# Designing a minibinder against bacterial 3-dehydroquinate dehydratase

Target sequence: MSKVHLNPKIQVIHGPNLNLLGTRDPSVYGTMTLNGINERLVVLAKENRAELRAFQSNVEGEIINAIHAATGWADGIIINPGAFGVYAYAIADALAGTGLPAIEVQISNVQAREEWRSRSVLSPVIVGYIGGLGWHGYILAVQGLLAVIEQRIGSALIA

Starting 90-residue binder: MSDKGLLISVKSLVKELKKLLKEIKEEIKKDDEDNPNLKFVDNFADIVVDYLKDNGFGDNDMIDLDVEISFKNPKFQKIFKKLRKVIKRR

This is the structural model for those sequences.
Amino acid sequence: MSKVHLNPKIQVIHGPNLNLLGTRDPSVYGTMTLNGINERLVVLAKENRAELRAFQSNVEGEIINAIHAATGWADGIIINPGAFGVYAYAIADALAGTGLPAIEVQISNVQAREEWRSRSVLSPVIVGYIGGLGWHGYILAVQGLLAVIEQRIGSALIA
Amino acid sequence: MSDKGLLISVKSLVKELKKLLKEIKEEIKKDDEDNPNLKFVDNFADIVVDYLKDNGFGDNDMIDLDVEISFKNPKFQKIFKKLRKVIKRR
């Protein structure tokens, strides 16, 4: 068994309506498309010797299945749950069940108050949260998740 | 005056952010020179700059950077506590 996992693997999961990025209110969401975001994230991952896959669904059950499937491949998850972050406890349970570090991203800082952070159903199971940086929040999330993964891998390599 | 009287330009905000991140980076290096959080800290200010550029803000624009960032890792929590003070302009 290899003792070193030098190529972190990241699963990005985009929740409902994110397939419409670049075509809706640009003052809130910007002009970057979801495909553009995913392409940028794949390049960023390669620059950091990591692999990244992206998946988007408007269907809660498909998001749950993608989280389950991530356990067979990924070292960490980046999730933008969209509106499901308000009520989809089944997604939170799925994330908790993976044992993988997960970072939540939101494009806008909707309800720019601490109470919306405390009201995300994912808060208890994620290791980080980034809201209000538009699509650049994903860039920050990848870098934060890589640091988390590297710390966990480094601890496991102590011989 | 103290609530809105001392507005800060994008240029000045970025300068203060970079200064704080340099200080945080040096604190992390004292504990562990190979700490993966160093790479995250190095890139954070640039990500904020790129965000501001993409939203059409120039150096002289006055902004309210409405961002929420938190991490459970204790070292990240300390970093983001300091960063929130700069972002909220205390």

Nothing here is measured in a lab: the structures are predicted, and each effect is judged by a computed score for the interface.

Round 1. The first swaps are P36V/N43F/F44P. Binder P36 rests against target A147, E150 and Q151, while N43 and F44, in the binder's second helix, touch target Q143 and L140 respectively. Predicted affinity falls steeply. The variant has no reliable placement on the target. Proline within a helix removes a backbone hydrogen bond, so F44P is a plausible cause, though it is not tested alone.

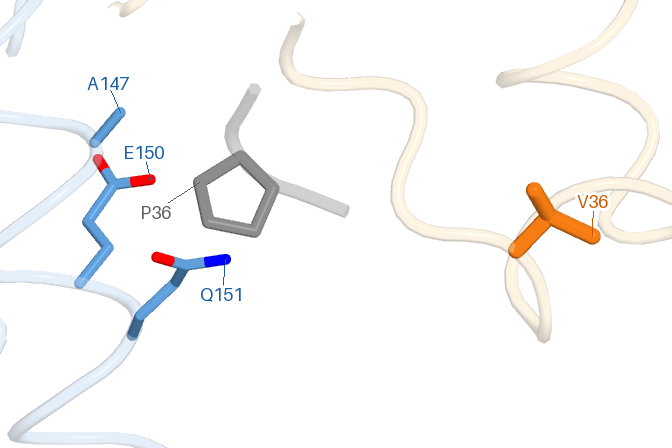
P36V overlaid on the parent's pose near target A147, E150 and Q151, with the old side chain gray, the new one orange and target residues blue. These views use one predicted model apiece and draw its polar contacts as dashes; the text follows the consensus of the predictions, so the two can differ.

Round 2. F40M/Y51L/D54Y changes three positions along that helix. F40 lies against target L140, Q143 and G144. Y51 touches target L133 and H136 and hydrogen-bonds to the G132 backbone, and D54 hydrogen-bonds to target W135 and H136. The variant is far inferior by the score, with no dependable binding mode. Losing two aromatic rings and a hydrogen-bond acceptor may strip away too much of the helix's fit.

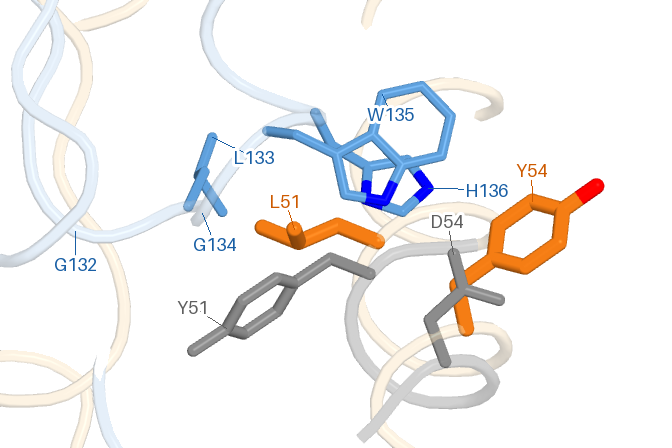
Y51L and D54Y overlaid on the parent's pose, beside target G132 through H136.

Round 3. Next comes I47L/D66K/K72M. Helical I47 contacts target H136, I139 and L140, and loop residue D66 hydrogen-bonds to target N109. K72, in another loop, hydrogen-bonds to the target backbone at S123, P124, I126 and V127. Predicted affinity falls sharply, and the pose becomes uncertain. Methionine lacks the amino group that lysine offers to backbone carbonyls, which may explain part of the loss.

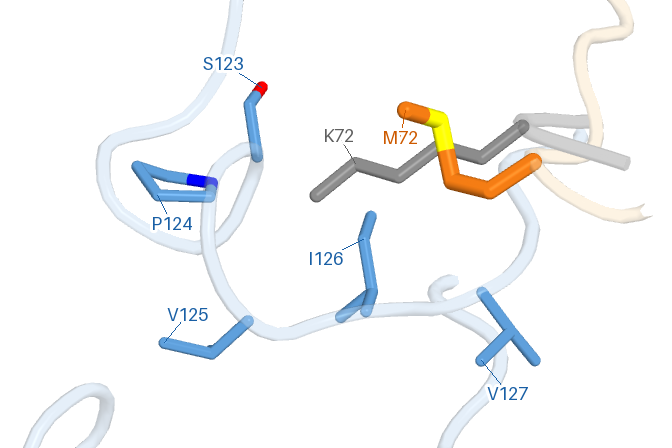
K72M beside target S123 through V127.

Round 4. In F40H/F71Y/N73G, the helical F40 changes along with F71, a strand residue nestled against target I103, G128, I130 and G144, and N73, which hydrogen-bonds to target Q151. By the score, this design is greatly inferior. No convincing complex is predicted. Both phenylalanine swaps bring polar atoms to largely nonpolar surfaces, where they would probably shed water without finding partners.

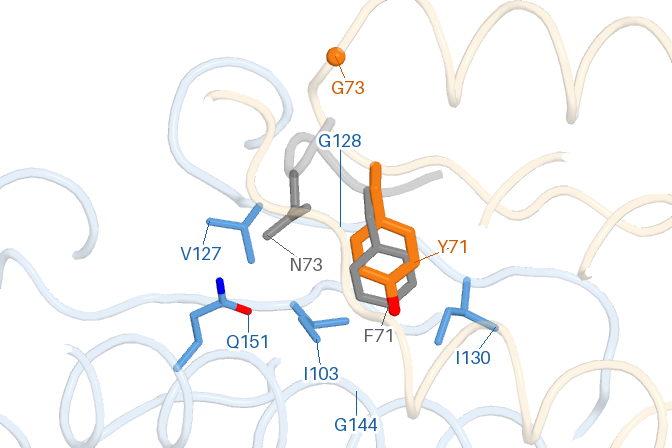
F71Y and N73G with target I103, V127, G128, I130, G144 and Q151.

Round 5. S70A/K72I/N73H alters the binder's strand and the following loop. S70 pairs backbone to backbone with target Y129, K72 holds the target's S123–V127 stretch, and N73 meets target Q151. The result is a large fall in predicted affinity, without a trustworthy pose. K72 has again become a hydrophobic residue, strengthening the suspicion that its hydrogen bonds matter.

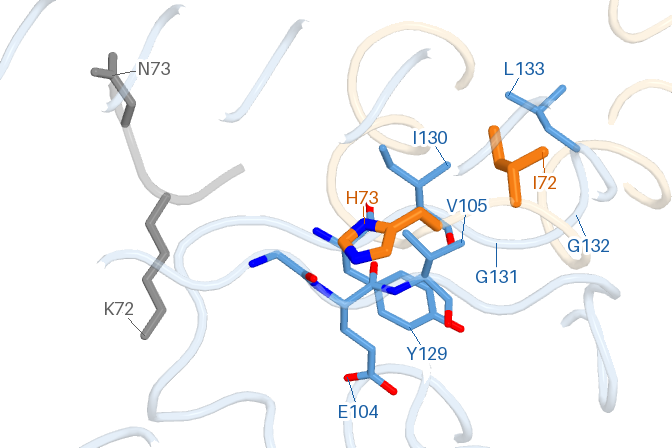
K72I and N73H overlaid on the parent's pose, with target I103 through V105 and Y129 through L133.

Round 6. The swaps S70K/N73D involve the backbone partner of target Y129 and the hydrogen-bond partner of target Q151. Predicted affinity rises, and this variant becomes the parent sequence. K70 keeps the strand pairing, which needs no particular side chain, while D73 only brushes Q151. Binder Y51 gains contact with target G134, and binder I69 loses target L140. These shifts do not clearly explain the gain, but the Q151 hydrogen bond from position 73 appears dispensable.

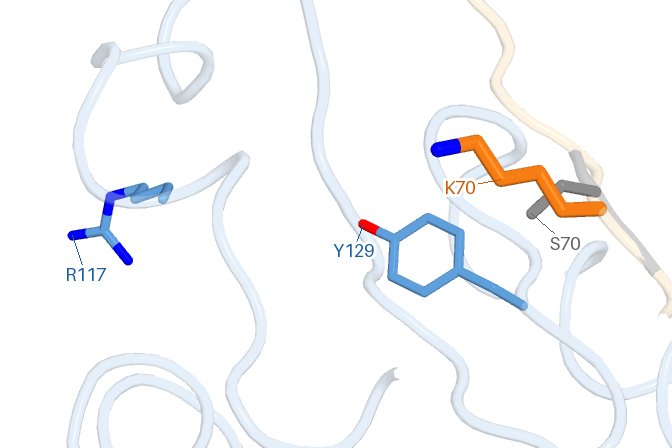
S70K beside target R117 and Y129.

Round 7. L7V/Y51F/D66T is applied to the new parent sequence. L7 has no lasting target contact, Y51 hydrogen-bonds to target G132 and touches L133, G134 and H136, and D66 now just grazes target G131 and G132. The variant proves far inferior by the score. F51 keeps the ring contacts but loses the hydrogen bond, while T66 gains a backbone-mediated one to target N109. The missing hydroxyl could contribute, though the other swaps prevent a firm conclusion.

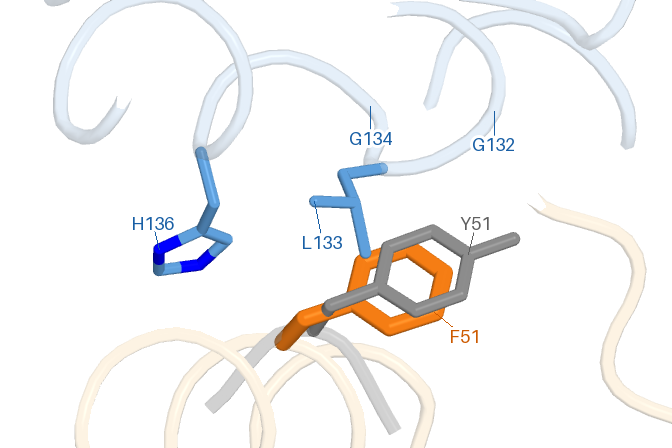
Y51F with target G132, L133, G134 and H136.

Round 8. Y51R/D66E/F71N replaces the rings lying against target L133 and I130, together with the lightly engaged D66. Predicted affinity falls a long way, and the binder's position is unresolved. Charged arginine and small, polar asparagine are likely poor substitutes for broad aromatic faces on these hydrophobic patches.

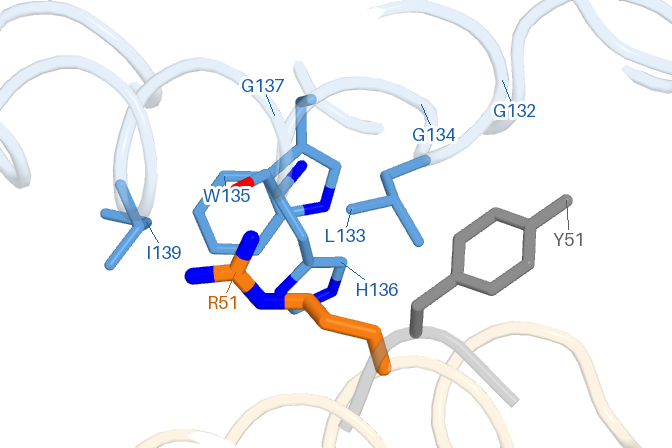
Y51R overlaid on the parent's pose, with target G132 through G137 and I139.

Round 9. D66E/E68A/F71L changes the peripheral D66, the F71 that covers target I103 and I130, and strand residue E68, which touches target Y129 and pairs with the G131 backbone. The score marks this variant as much inferior, and no credible pose emerges. Leucine preserves hydrophobicity, so the site at 71 may also need a flat ring. Alanine at 68 could additionally weaken the strand and its contact with Y129.

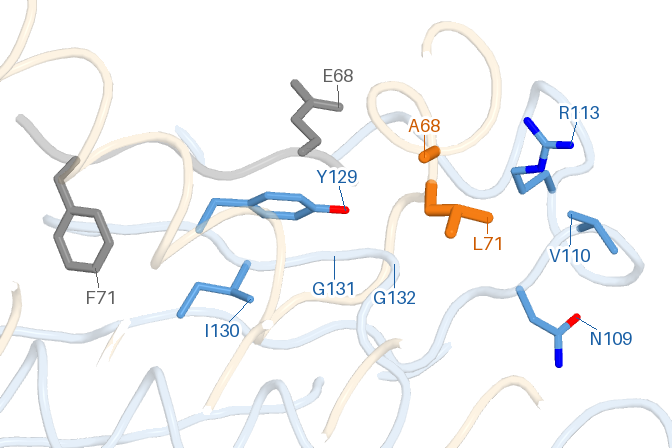
F71L and E68A overlaid on the parent's pose, with target N109, V110, R113 and Y129 through G132.

Round 10. With D66N/K70R/F76Y, the swaps reach the peripheral D66, the strand's K70 opposite target Y129, and F76, which touches target A147 from the binder's third helix. Predicted affinity falls. N66 gains a backbone-mediated hydrogen bond to target N109, and R70 adds packing against Y129, but Y76 makes no persistent contact. Binder Y51 also loses its bond to target G132, and F71 loses target G144. The added hydroxyl at 76 may suit the nonpolar surface poorly.

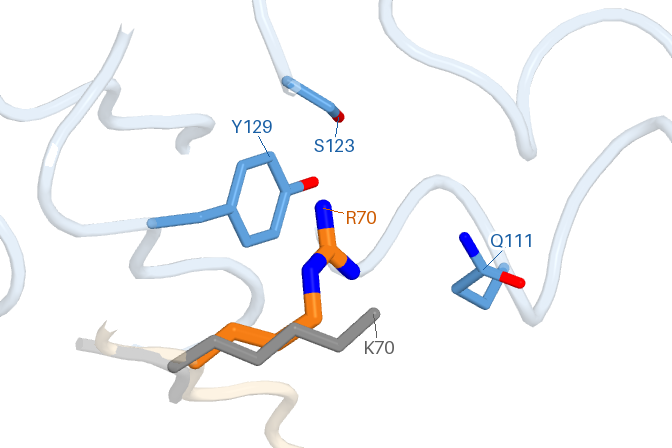
K70R with target Q111, S123 and Y129.

Round 11. Y51W/D73K changes the tyrosine beside target G132, L133, G134 and H136, and the aspartate that skims target Q151. This pair is heavily inferior by the score, leaving the complex ill-defined. Tryptophan may be too bulky so close to the target backbone, although the charge reversal at 73 could also be responsible.

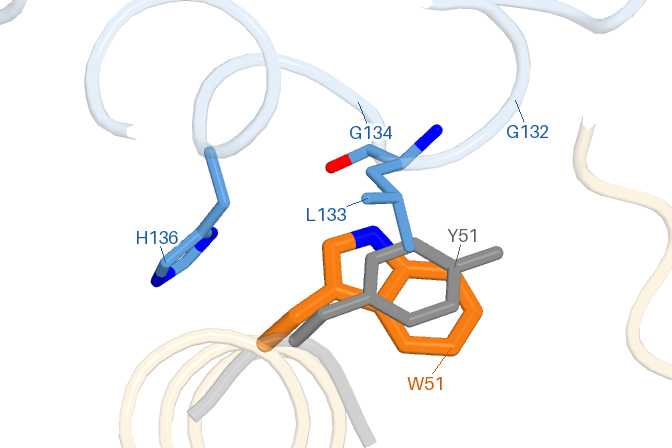
Y51W beside target G132, L133, G134 and H136.

Round 12. The swaps are N37Y/I47V/E68N. Helical N37 hydrogen-bonds to target Q151, I47 sits against target H136, I139 and L140, and E68 meets target Y129 and G131. The variant is superior by the score and becomes the parent sequence. Y37 now lies against target A147 and Q151, while V47 and N68 retain their predecessors' contacts. The new aromatic packing may be the benefit. Two hydrogen bonds disappear, binder N43 to target Q143 and binder Y51 to target G132, so losing the latter need not explain round 7.

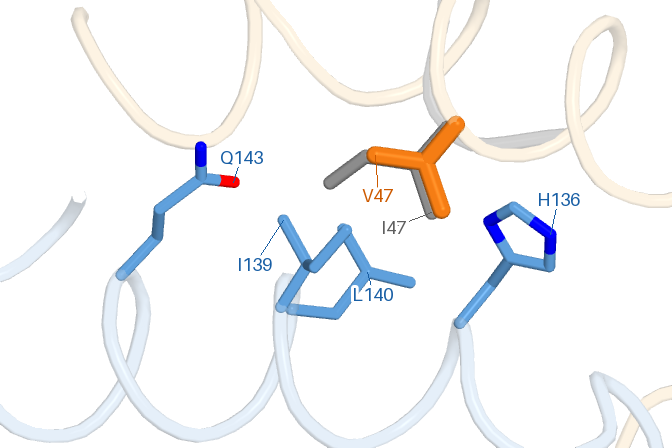
I47V with target H136, I139, L140 and Q143.

Round 13. F40Q/D50S/D73N replaces the ring over target L140, Q143 and G144, and two aspartates that scarcely reach target H136 and Q151 respectively. Predicted affinity falls drastically, with no secure placement of the binder. Because the aspartates make so little contact, F40Q is the likeliest culprit, consistent with the earlier variants carrying methionine or histidine there.

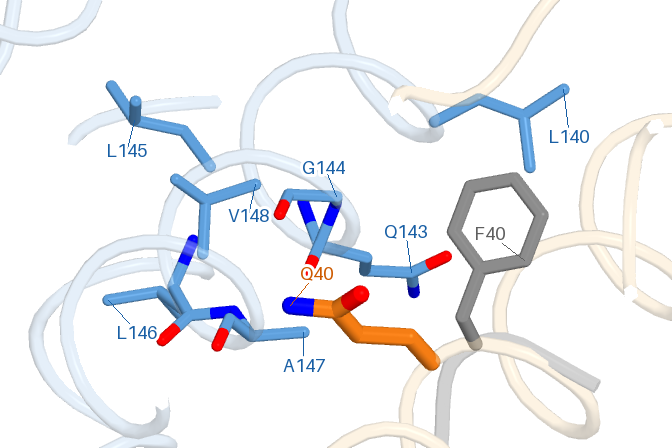
F40Q overlaid on the parent's pose, with target L140 and Q143 through V148.

Round 14. In K39G/N43S/D64V, helical K39 barely reaches target N48, N43 rests on target Q143, and loop residue D64 has no regular target contact. Predicted affinity rises, and all three swaps enter the parent sequence. G39 grazes target Q143, S43 grazes target L140 and Q143, and V64 still makes no steady contact. Binder V67 gains target G132, while P36 loses target Q151. Smaller side chains around F40 may let the helix settle more comfortably, but the contacts do not establish this.

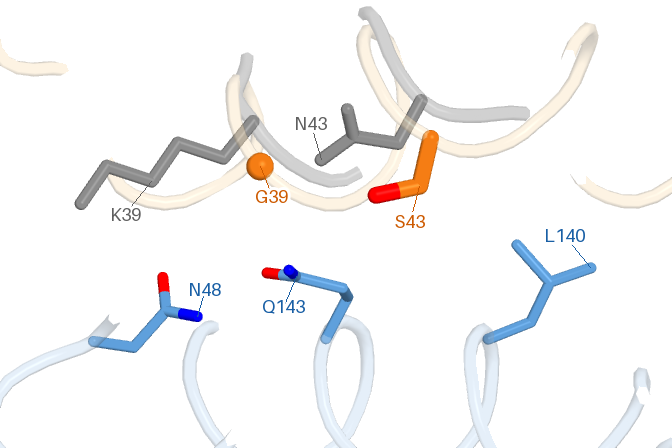
N43S and K39G with target N48, L140 and Q143.

Round 15. D32N/K70T/K88Y changes two loop residues without steady target contacts, plus the strand partner of target Y129. Predicted affinity is essentially unchanged, and the parent sequence is retained. T70 preserves the backbone pairing, and binder D54 gains a hydrogen bond to target W135. Position 70 seems tolerant, presumably because its main contact is through the backbone.

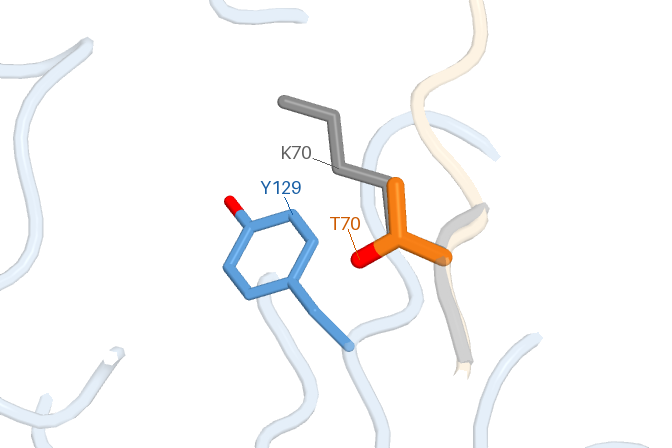
K70T beside target Y129.

Round 16. G39A/V48D/I69N alters helical G39 and V48, which lightly touch target Q143 and L133 respectively, and strand residue I69, which packs against target I130. The score rates the variant far inferior, and its docking is uncertain. Aspartate and asparagine in place of hydrophobic side chains could disturb both the interface and the binder's own core.

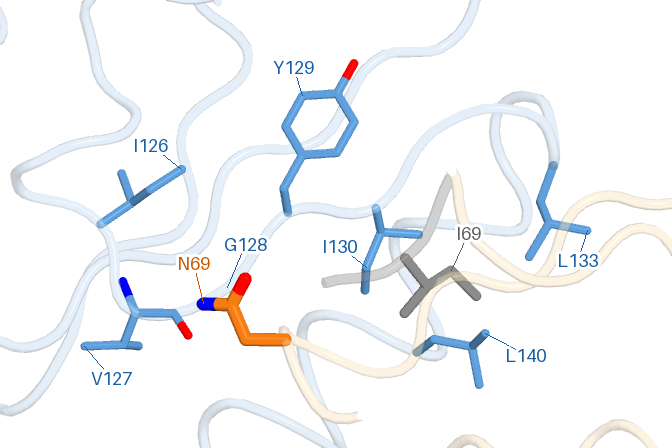
I69N overlaid on the parent's pose, with target I126 through I130, L133 and L140.

The best design comes from round 14 and carries N37Y/K39G/N43S/I47V/D64V/E68N/S70K/N73D. It is far superior to the start by the score, and its interface is predicted with confidence.

Final sequence: MSDKGLLISVKSLVKELKKLLKEIKEEIKKDDEDNPYLGFVDSFADVVVDYLKDNGFGDNDMIVLDVNIKFKDPKFQKIFKKLRKVIKRR

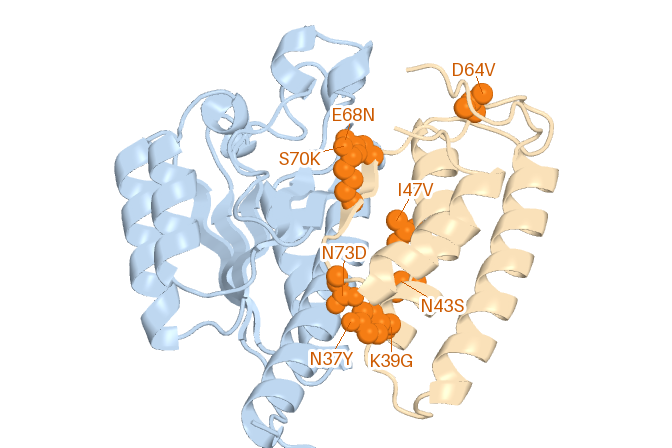
The whole final complex, with the target pale blue, the binder pale orange and side chains that differ from the start shown as orange spheres.

For this target, the predictions favor a hydrophobic helix face alongside a paired strand, though individual preferences are inferred from combined swaps. On the binder's helix, F40 and F44 cover target L140, a branched hydrophobic residue at 47 meets target H136, I139 and L140, and Y51 lies over target G132 through G134. Binder D54 accepts a hydrogen bond from target H136. Around target A147, the favored design places P36, Y37 and F76, and small residues at 39 and 43 flank F40.

Along the binder's strand, positions 68 and 70 pair with the backbone of target G131 and Y129 and allow several polar side chains. Positions 69 and 71 appear to need nonpolar ones: isoleucine against target I130, and phenylalanine against target I103, G128, I130 and G144. Just beyond, K72 supplies hydrogen bonds to the backbone of target S123, P124, I126 and V127.

The predictions argue against replacing binder F40, Y51, F71 or K72, since every variant that does so fares much worse. They also suggest avoiding proline within the helix and polar groups at the hydrophobic positions 48, 69 and 76.